Side-chain changes in a minibinder against a PadR family regulator

Target, a PadR family transcriptional regulator: MSVRSQLLKGVLDGCVLSIIEKETVYGYELSKKLQEAGLDDVSEGTIYPVLLRLQKNGYIRGDMRPSESGPNRKYYSLTDEGRAALNELAVEWERIAEPVTSLMKRGNKND

Starting binder, 68 residues: SRRSVTEYLILYEENKDEAYLRELVRVAKAGKASKAELIAVGRRIVAIEKIEDELAKDLIELFDEAAQ

Predicted starting complex, target first:
Amino acid sequence: MSVRSQLLKGVLDGCVLSIIEKETVYGYELSKKLQEAGLDDVSEGTIYPVLLRLQKNGYIRGDMRPSESGPNRKYYSLTDEGRAALNELAVEWERIAEPVTSLMKRGNKND
Amino acid sequence: SRRSVTEYLILYEENKDEAYLRELVRVAKAGKASKAELIAVGRRIVAIEKIEDELAKDLIELFDEAAQ
């Protein structure tokens, strides 16, 4: 596991919930959306246990939809519990993001 | 001879019997699946509408381990 992947552990759930809140997506689109946001080392294999966990915990639900060809695809949307979980994560992230960034700042110490 | 994780997934999809998914987990934990195969079956497993809670926990653990 890369250092970036270790740092993302715990916040990746919130990133996935945020994408699903904005638009109904299926799993492949999630990987693409995360990469477009700048999280370009998050693989499909990393996303699948996140989706299973979020669904098991009742934060997202899936709806099977027809595709143009091939098997149906599972599209995700947030439950009420998922929206509440995302809001809590976002609040806690806002509380820690600035302190963590300040403590980890490297430019001033290396002068 | 012995079934692969992909063959167990196909049996589950044909029969809707979660015993096949339990066998899938057993075979995968025994080291009988490549990372590429686990990613391919994982894509199909996340599309399953409903999975019993203890089996879902085992699948989450399996795919968390495979992602590392």
């Amino acid at each position: 596991m890369s250092v970036r992947s270790q740092l993302l552990k715990g916040v990746l759930d919130g990133c996935v919930l945020s994408i699903i809140e904005k638009e109904t997506v299926y799993g492949y689109e999630l990987s693409k959306k995360l990469q477009e946001a700048g999280l370009d080392d998050v693989s499909e294999g990393t996303i699948y246990p996140v989706l299973l966990r979020l669904q098991k915990n009742g934060y997202i639900r899936g709806d099977m939809r027809p595709s143009e060809s091939g098997p149906n695809r599972k599209y995700y949307s947030l439950t009420d519990e998922g929206r509440a979980a995302l809001n809590e994560l976002a609040v806690e992230w806002e509380r820690i993001a600035e302190p963590v960034t300040s403590l980890m700042k490297r430019g001033n110490k290396n002068d | 001879s012995r079934r692969s994780v992909t063959e167990y997934l196909i049996l589950y999809e044909e029969n809707k019997d979660e015993a096949y998914l339990r066998e899938l987990v057993r075979v995968a934990k025994a080291g009988k699946a490549s990372k590429a195969e686990l990613i391919a079956v994982g894509r199909r497993i996340v599309a399953i509408e409903k999975i019993e809670d203890e089996l879902a926990k085992d699948l989450i653990e399996l795919f968390d381990e495979a992602a590392q």

The site centres on a helical stretch of the target, where Y48, P49 and L52 form a nonpolar patch beside the positively charged R53 and K56. A neighbouring target strand contributes K74 and Y76. The binder meets this surface mainly with helices 3 and 4 and the loop between them. All structures and shifts in binding described here are computed predictions rather than measurements. Each variant is compared with its parent, the best design up to that point.

D64A shortens an aspartate in binder helix 4 that rests against target P49 and forms a salt bridge with target R53. The variant ranks far worse and is dropped. The model cannot place it reliably on the target, which suggests that the lost charge pair helps anchor helix 4.

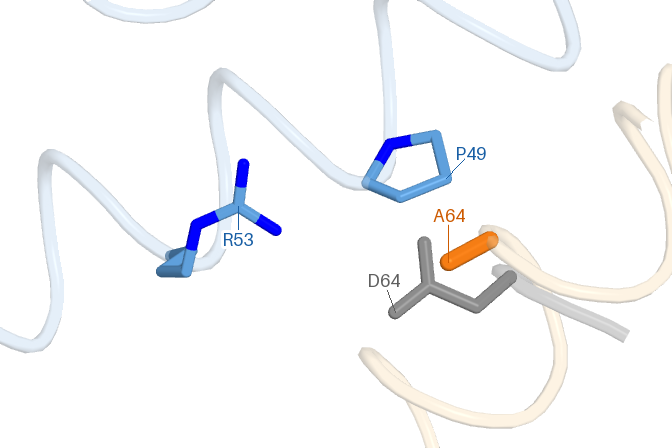
D64A beside target P49 and R53, with the old side chain in gray, the new one in orange and target residues in blue. Dashes in these pictures mark polar contacts in a single prediction; the discussion ignores those that don't recur across predictions.

K57Y replaces a helix 4 lysine that only grazes target K56. Computed binding goes down, so the parent stays. No dependable bound structure emerges. Removing a positive charge near a target lysine is apparently not enough when a bulky aromatic ring takes its place.

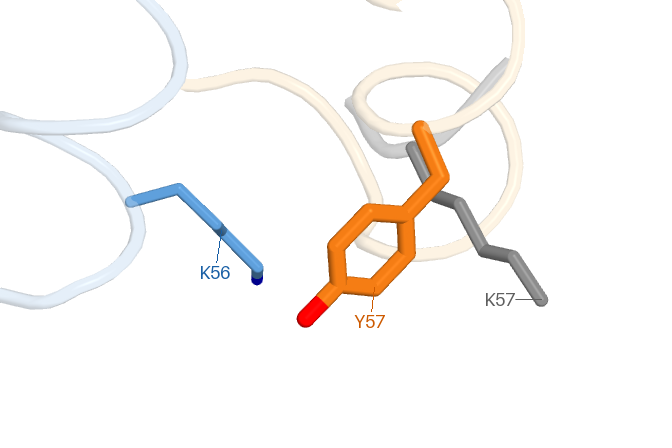
K57Y shown with target K56.

V46A trims a helix 3 valine that lies against target Y48 and L52 and makes backbone hydrogen bonds to target K74 and Y76. It underperforms in silico and is set aside. Its placement is uncertain, but alanine probably leaves too little side chain to cover the nonpolar patch.

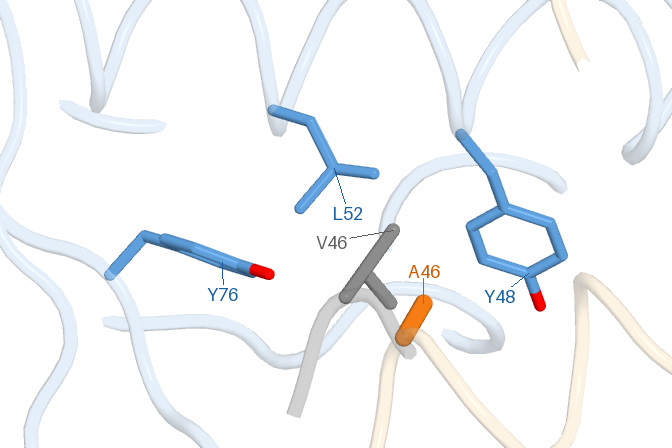
V46A with target Y48, L52 and Y76.

F63L puts leucine in place of a helix 4 phenylalanine that contacts target P49 and L52. This variant ranks better and becomes the parent. L63 keeps only the P49 contact, while binder I39 now meets target G45 and binder I45 meets target L52. Binder V46 loses its backbone hydrogen bond to target Y76 in this model. The smaller hydrophobic side chain may let helix 3 settle closer to the target.

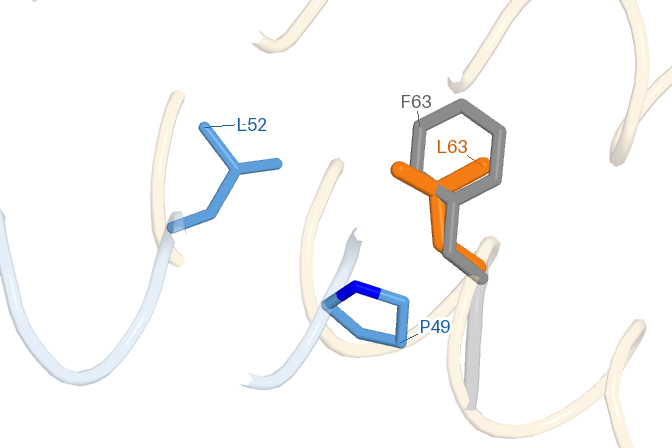
F63L next to target P49 and L52.

K57D reverses the charge of the binder lysine at the fringe of target K56. The change is predicted to be helpful and is carried forward with F63L. D57 forms a salt bridge with that target lysine, and binder D53 also comes into contact with it. The likely benefit is an attraction between opposite charges, which neither lysine nor tyrosine can supply here.

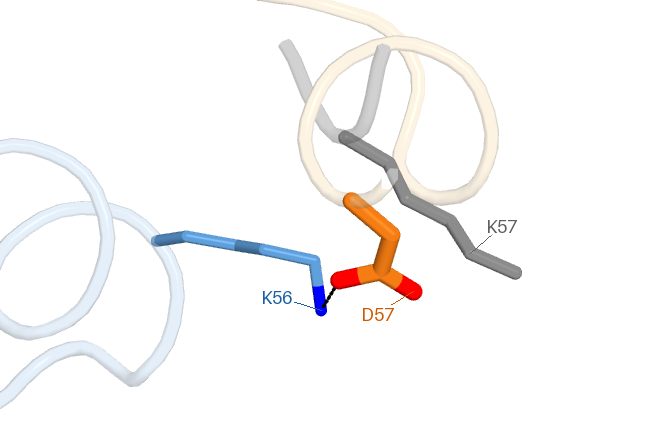
K57D shown with target K56.

A47N enlarges a helix 3 alanine that has only marginal contact with target K74. Computed binding is about the same, and the change is not kept. N47 reaches target M64, but a polar amide against methionine seems to add little.

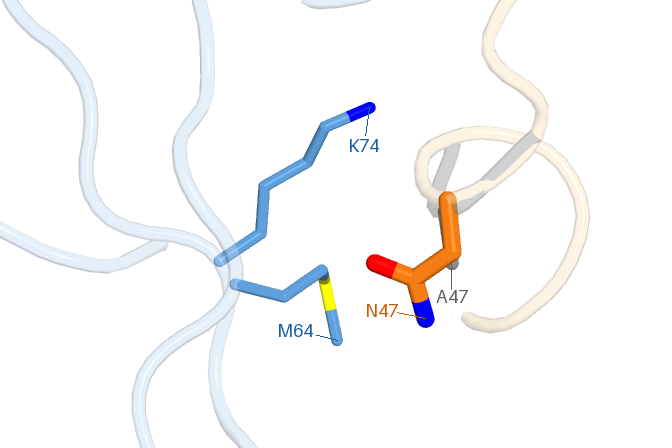
A47N near target M64 and K74.

I60V removes one carbon from a helix 4 isoleucine that sits against target L52 and R53. It underperforms by a wide margin in silico, and isoleucine stays. V60 still touches both residues, and binder A47 gains a backbone hydrogen bond to target K74, so the contacts do not explain the loss. A less snug fit is one possibility.

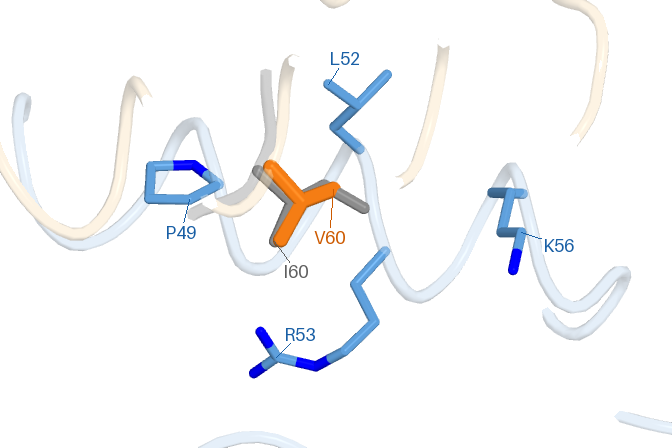
I60V among target P49, L52, R53 and K56.

A67K introduces lysine near the end of helix 4, where alanine lies against target T46. Computed binding falls sharply, and the variant is discarded. K67 retains the contact, leaving the cause unclear. A long, positive side chain may be a poor match for a close approach to an already basic site.

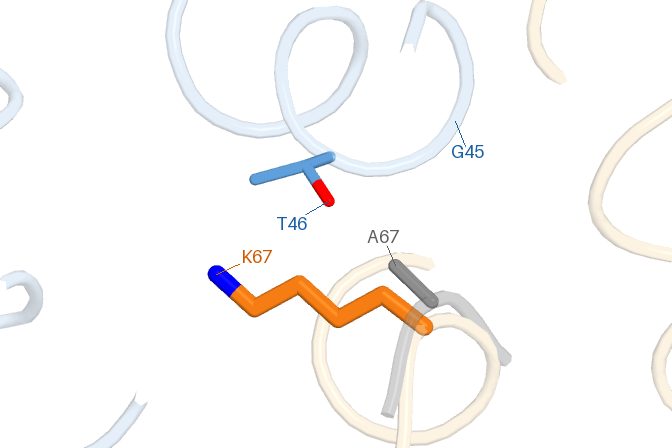
A67K beside target G45 and T46.

I39T swaps the helix 3 isoleucine resting on target G45 for a smaller, polar residue. The change is predicted to be harmless but brings no gain, so the parent is retained. T39 makes the same contact, and its similarly branched shape may be all this spot needs.

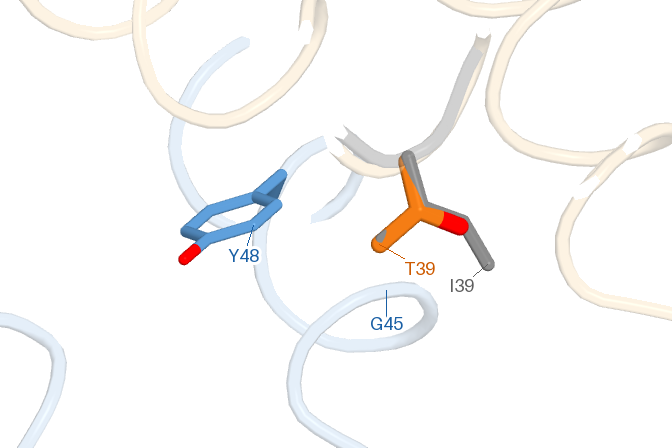
I39T with target G45 and Y48.

A47D and A56V come together in the next variant. Binder A47 in helix 3 brushes target K74, while binder A56 in helix 4 contacts target K56. The pair outperforms the parent in silico, and both changes are carried forward. D47 lies at the edge of contact with target M64, R73 and K74, and V56 stays against target K56. Three contacts disappear: the backbone hydrogen bond from binder I48 to target Q55, binder D53 against target K56, and binder A67 against target T46. An acid near two basic residues could help, as could the larger nonpolar surface of valine, but neither change is tested alone.

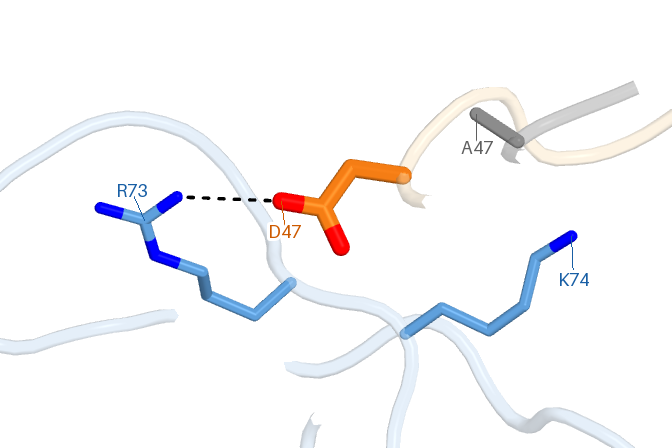
A47D near target R73 and K74.

V46I and I48D alter helix 3 and the following loop. In the current parent, binder V46 contacts target Y48 and L52 and again has a backbone hydrogen bond to target Y76, while binder I48 has one to target K74. The combination ranks far worse and is dropped. I46 adds target L51 to its neighbours but loses the Y76 bond, D48 only skims target K74, and binder V56 parts from target K56. Losing the backbone links to the target strand is a plausible cause, though the effects of the two changes cannot be separated.

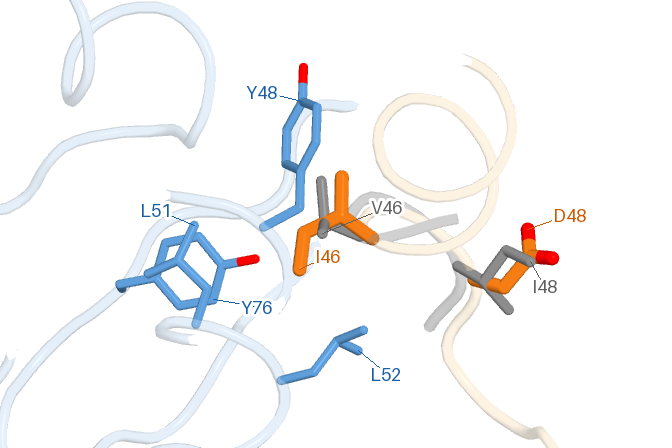
The V46I and I48D variant, with target Y48, L51, L52 and Y76.

V46K gives a charge to the same binder position, where valine covers target Y48 and L52. It is predicted to be very harmful, and valine remains. The model finds no convincing way to dock the variant. Lysine would presumably have to bury its charge against a nonpolar surface.

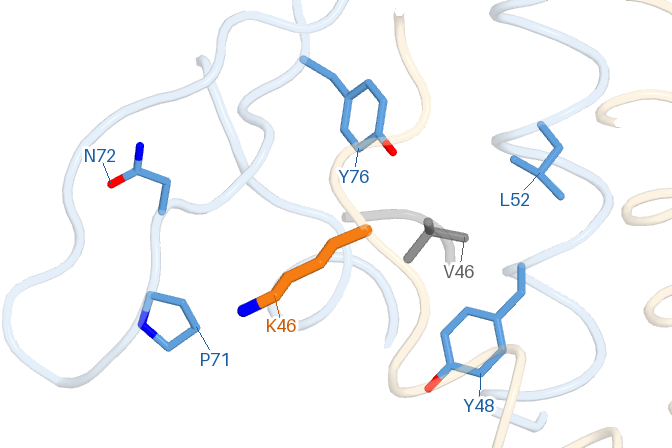
V46K laid onto the parent's pose, with target Y48, L52, P71, N72 and Y76.

G42Y adds a large ring at a helix 3 glycine that lightly touches target Y48. Computed binding drops steeply, and the change is rejected. There is no trustworthy complex to inspect, but tyrosine probably needs more room than this position offers.

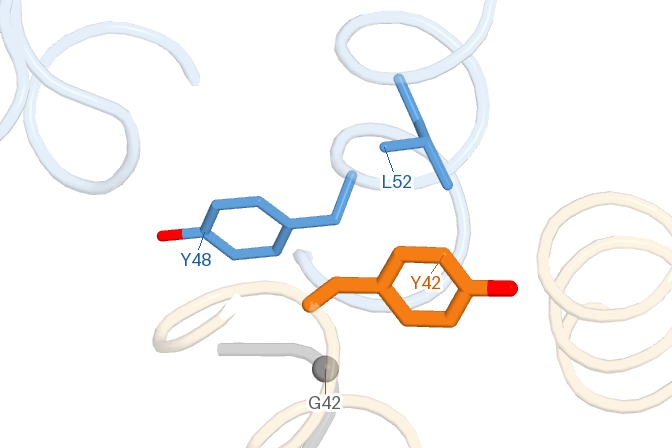
G42Y beside target Y48 and L52.

R43L replaces a helix 3 arginine that lies against target Y48. The variant ranks worse, so arginine is kept. L43 also contacts that tyrosine, and contact alone therefore does not account for the difference. Arginine may interact more favorably with the aromatic ring, or with nearby target E44, its salt-bridge partner in the starting design.

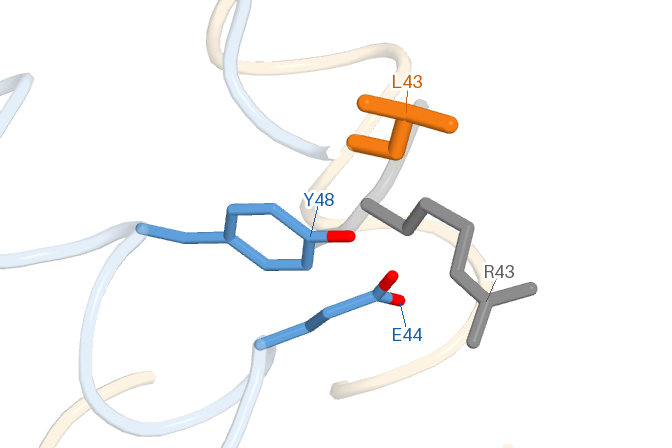
R43L with target E44 and Y48.

V46I is next paired with I60G. Binder V46 touches target Y48 and L52 and bonds through the backbone to target Y76, while binder I60 covers target L52 and R53. This variant underperforms badly in silico and is not kept. I46 retains the valine's contacts and adds target G27 and a backbone hydrogen bond to target K74. Binder R43, D53 and V56 gain contacts with target Y28, K56 and L52, respectively. G60, however, scarcely reaches target P49 and L52, and binder D64 loses its salt bridge to target R53. Glycine may leave a cavity and loosen helix 4, in keeping with the I60V result, although a cost from V46I cannot be excluded.

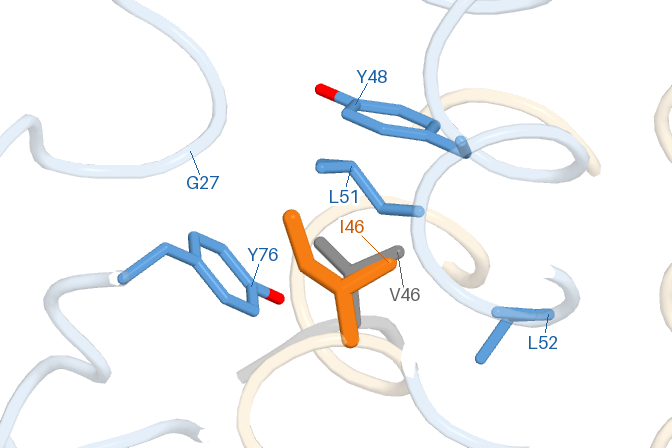
V46I among target G27, Y48, L51, L52 and Y76.

L59R changes a helix 4 leucine that makes glancing contact with target L52. It ranks far below the parent, which stays in place. No reliable binding mode is predicted. Arginine may bring charge too close to the nonpolar patch or disturb the packing between the binder's own helices.

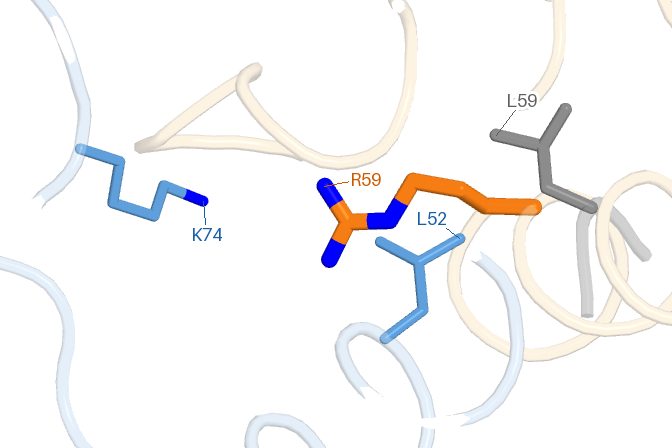
L59R laid onto the parent's pose, with target L52 and K74.

G42A and I60E alter both helices, at the binder glycine just touching target Y48 and the binder isoleucine covering target L52 and R53. Together they are predicted to be strongly harmful, and neither is adopted. The position of the binder on the target becomes uncertain. Glutamate may sacrifice hydrophobic packing despite the nearby target arginine, and alanine may crowd target Y48, but either or both could be responsible.

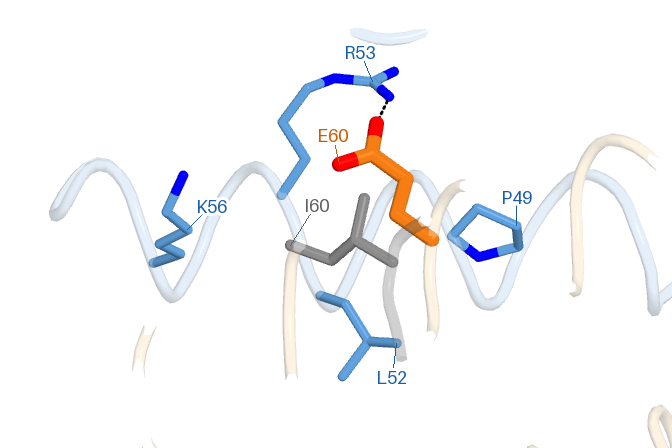
I60E with target P49, L52, R53 and K56.

The best design overall carries A47D, A56V, K57D and F63L. It ranks far better than the starting binder, and its interface is predicted with confidence.

Final binder: SRRSVTEYLILYEENKDEAYLRELVRVAKAGKASKAELIAVGRRIVDIEKIEDELVDDLIELLDEAAQ

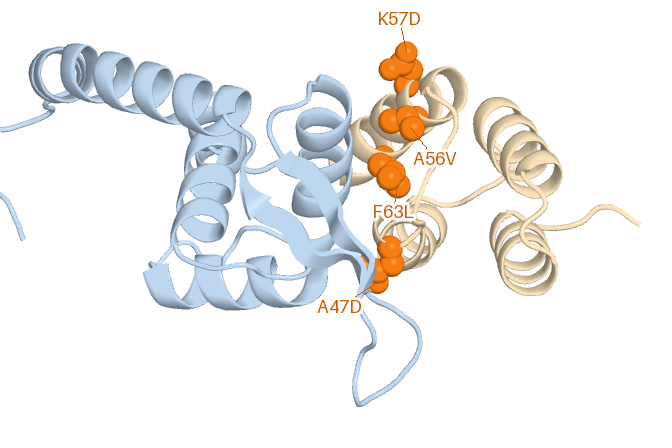
The whole final complex, with the target in pale blue, the binder in pale orange and side chains that differ from the start as orange spheres.

For this target, the predictions favor a closely fitted hydrophobic centre: binder V46 against target Y48 and L52, binder I60 against target L52 and R53, and leucine rather than phenylalanine at binder position 63, over target P49. Beside that centre they favor acids facing the target's basic residues, with binder D64 paired to target R53 and binder D57 to target K56. Arginine is preferred to leucine at binder position 43, and the best model has backbone hydrogen bonds from binder V46 and I48 to target Y76 and K74. Binder D47 and V56 are supported only as a pair, while threonine at 39 and asparagine at 47 are tolerated.

The predictions argue against shrinking binder V46 or I60, removing the acid at 64, placing tyrosine at 42 or 57, and putting long, positive side chains at 46, 59 or 67. Acids at binder positions 48 and 60, isoleucine at 46 and alanine at 42 also call for caution, though each is seen only alongside a second change.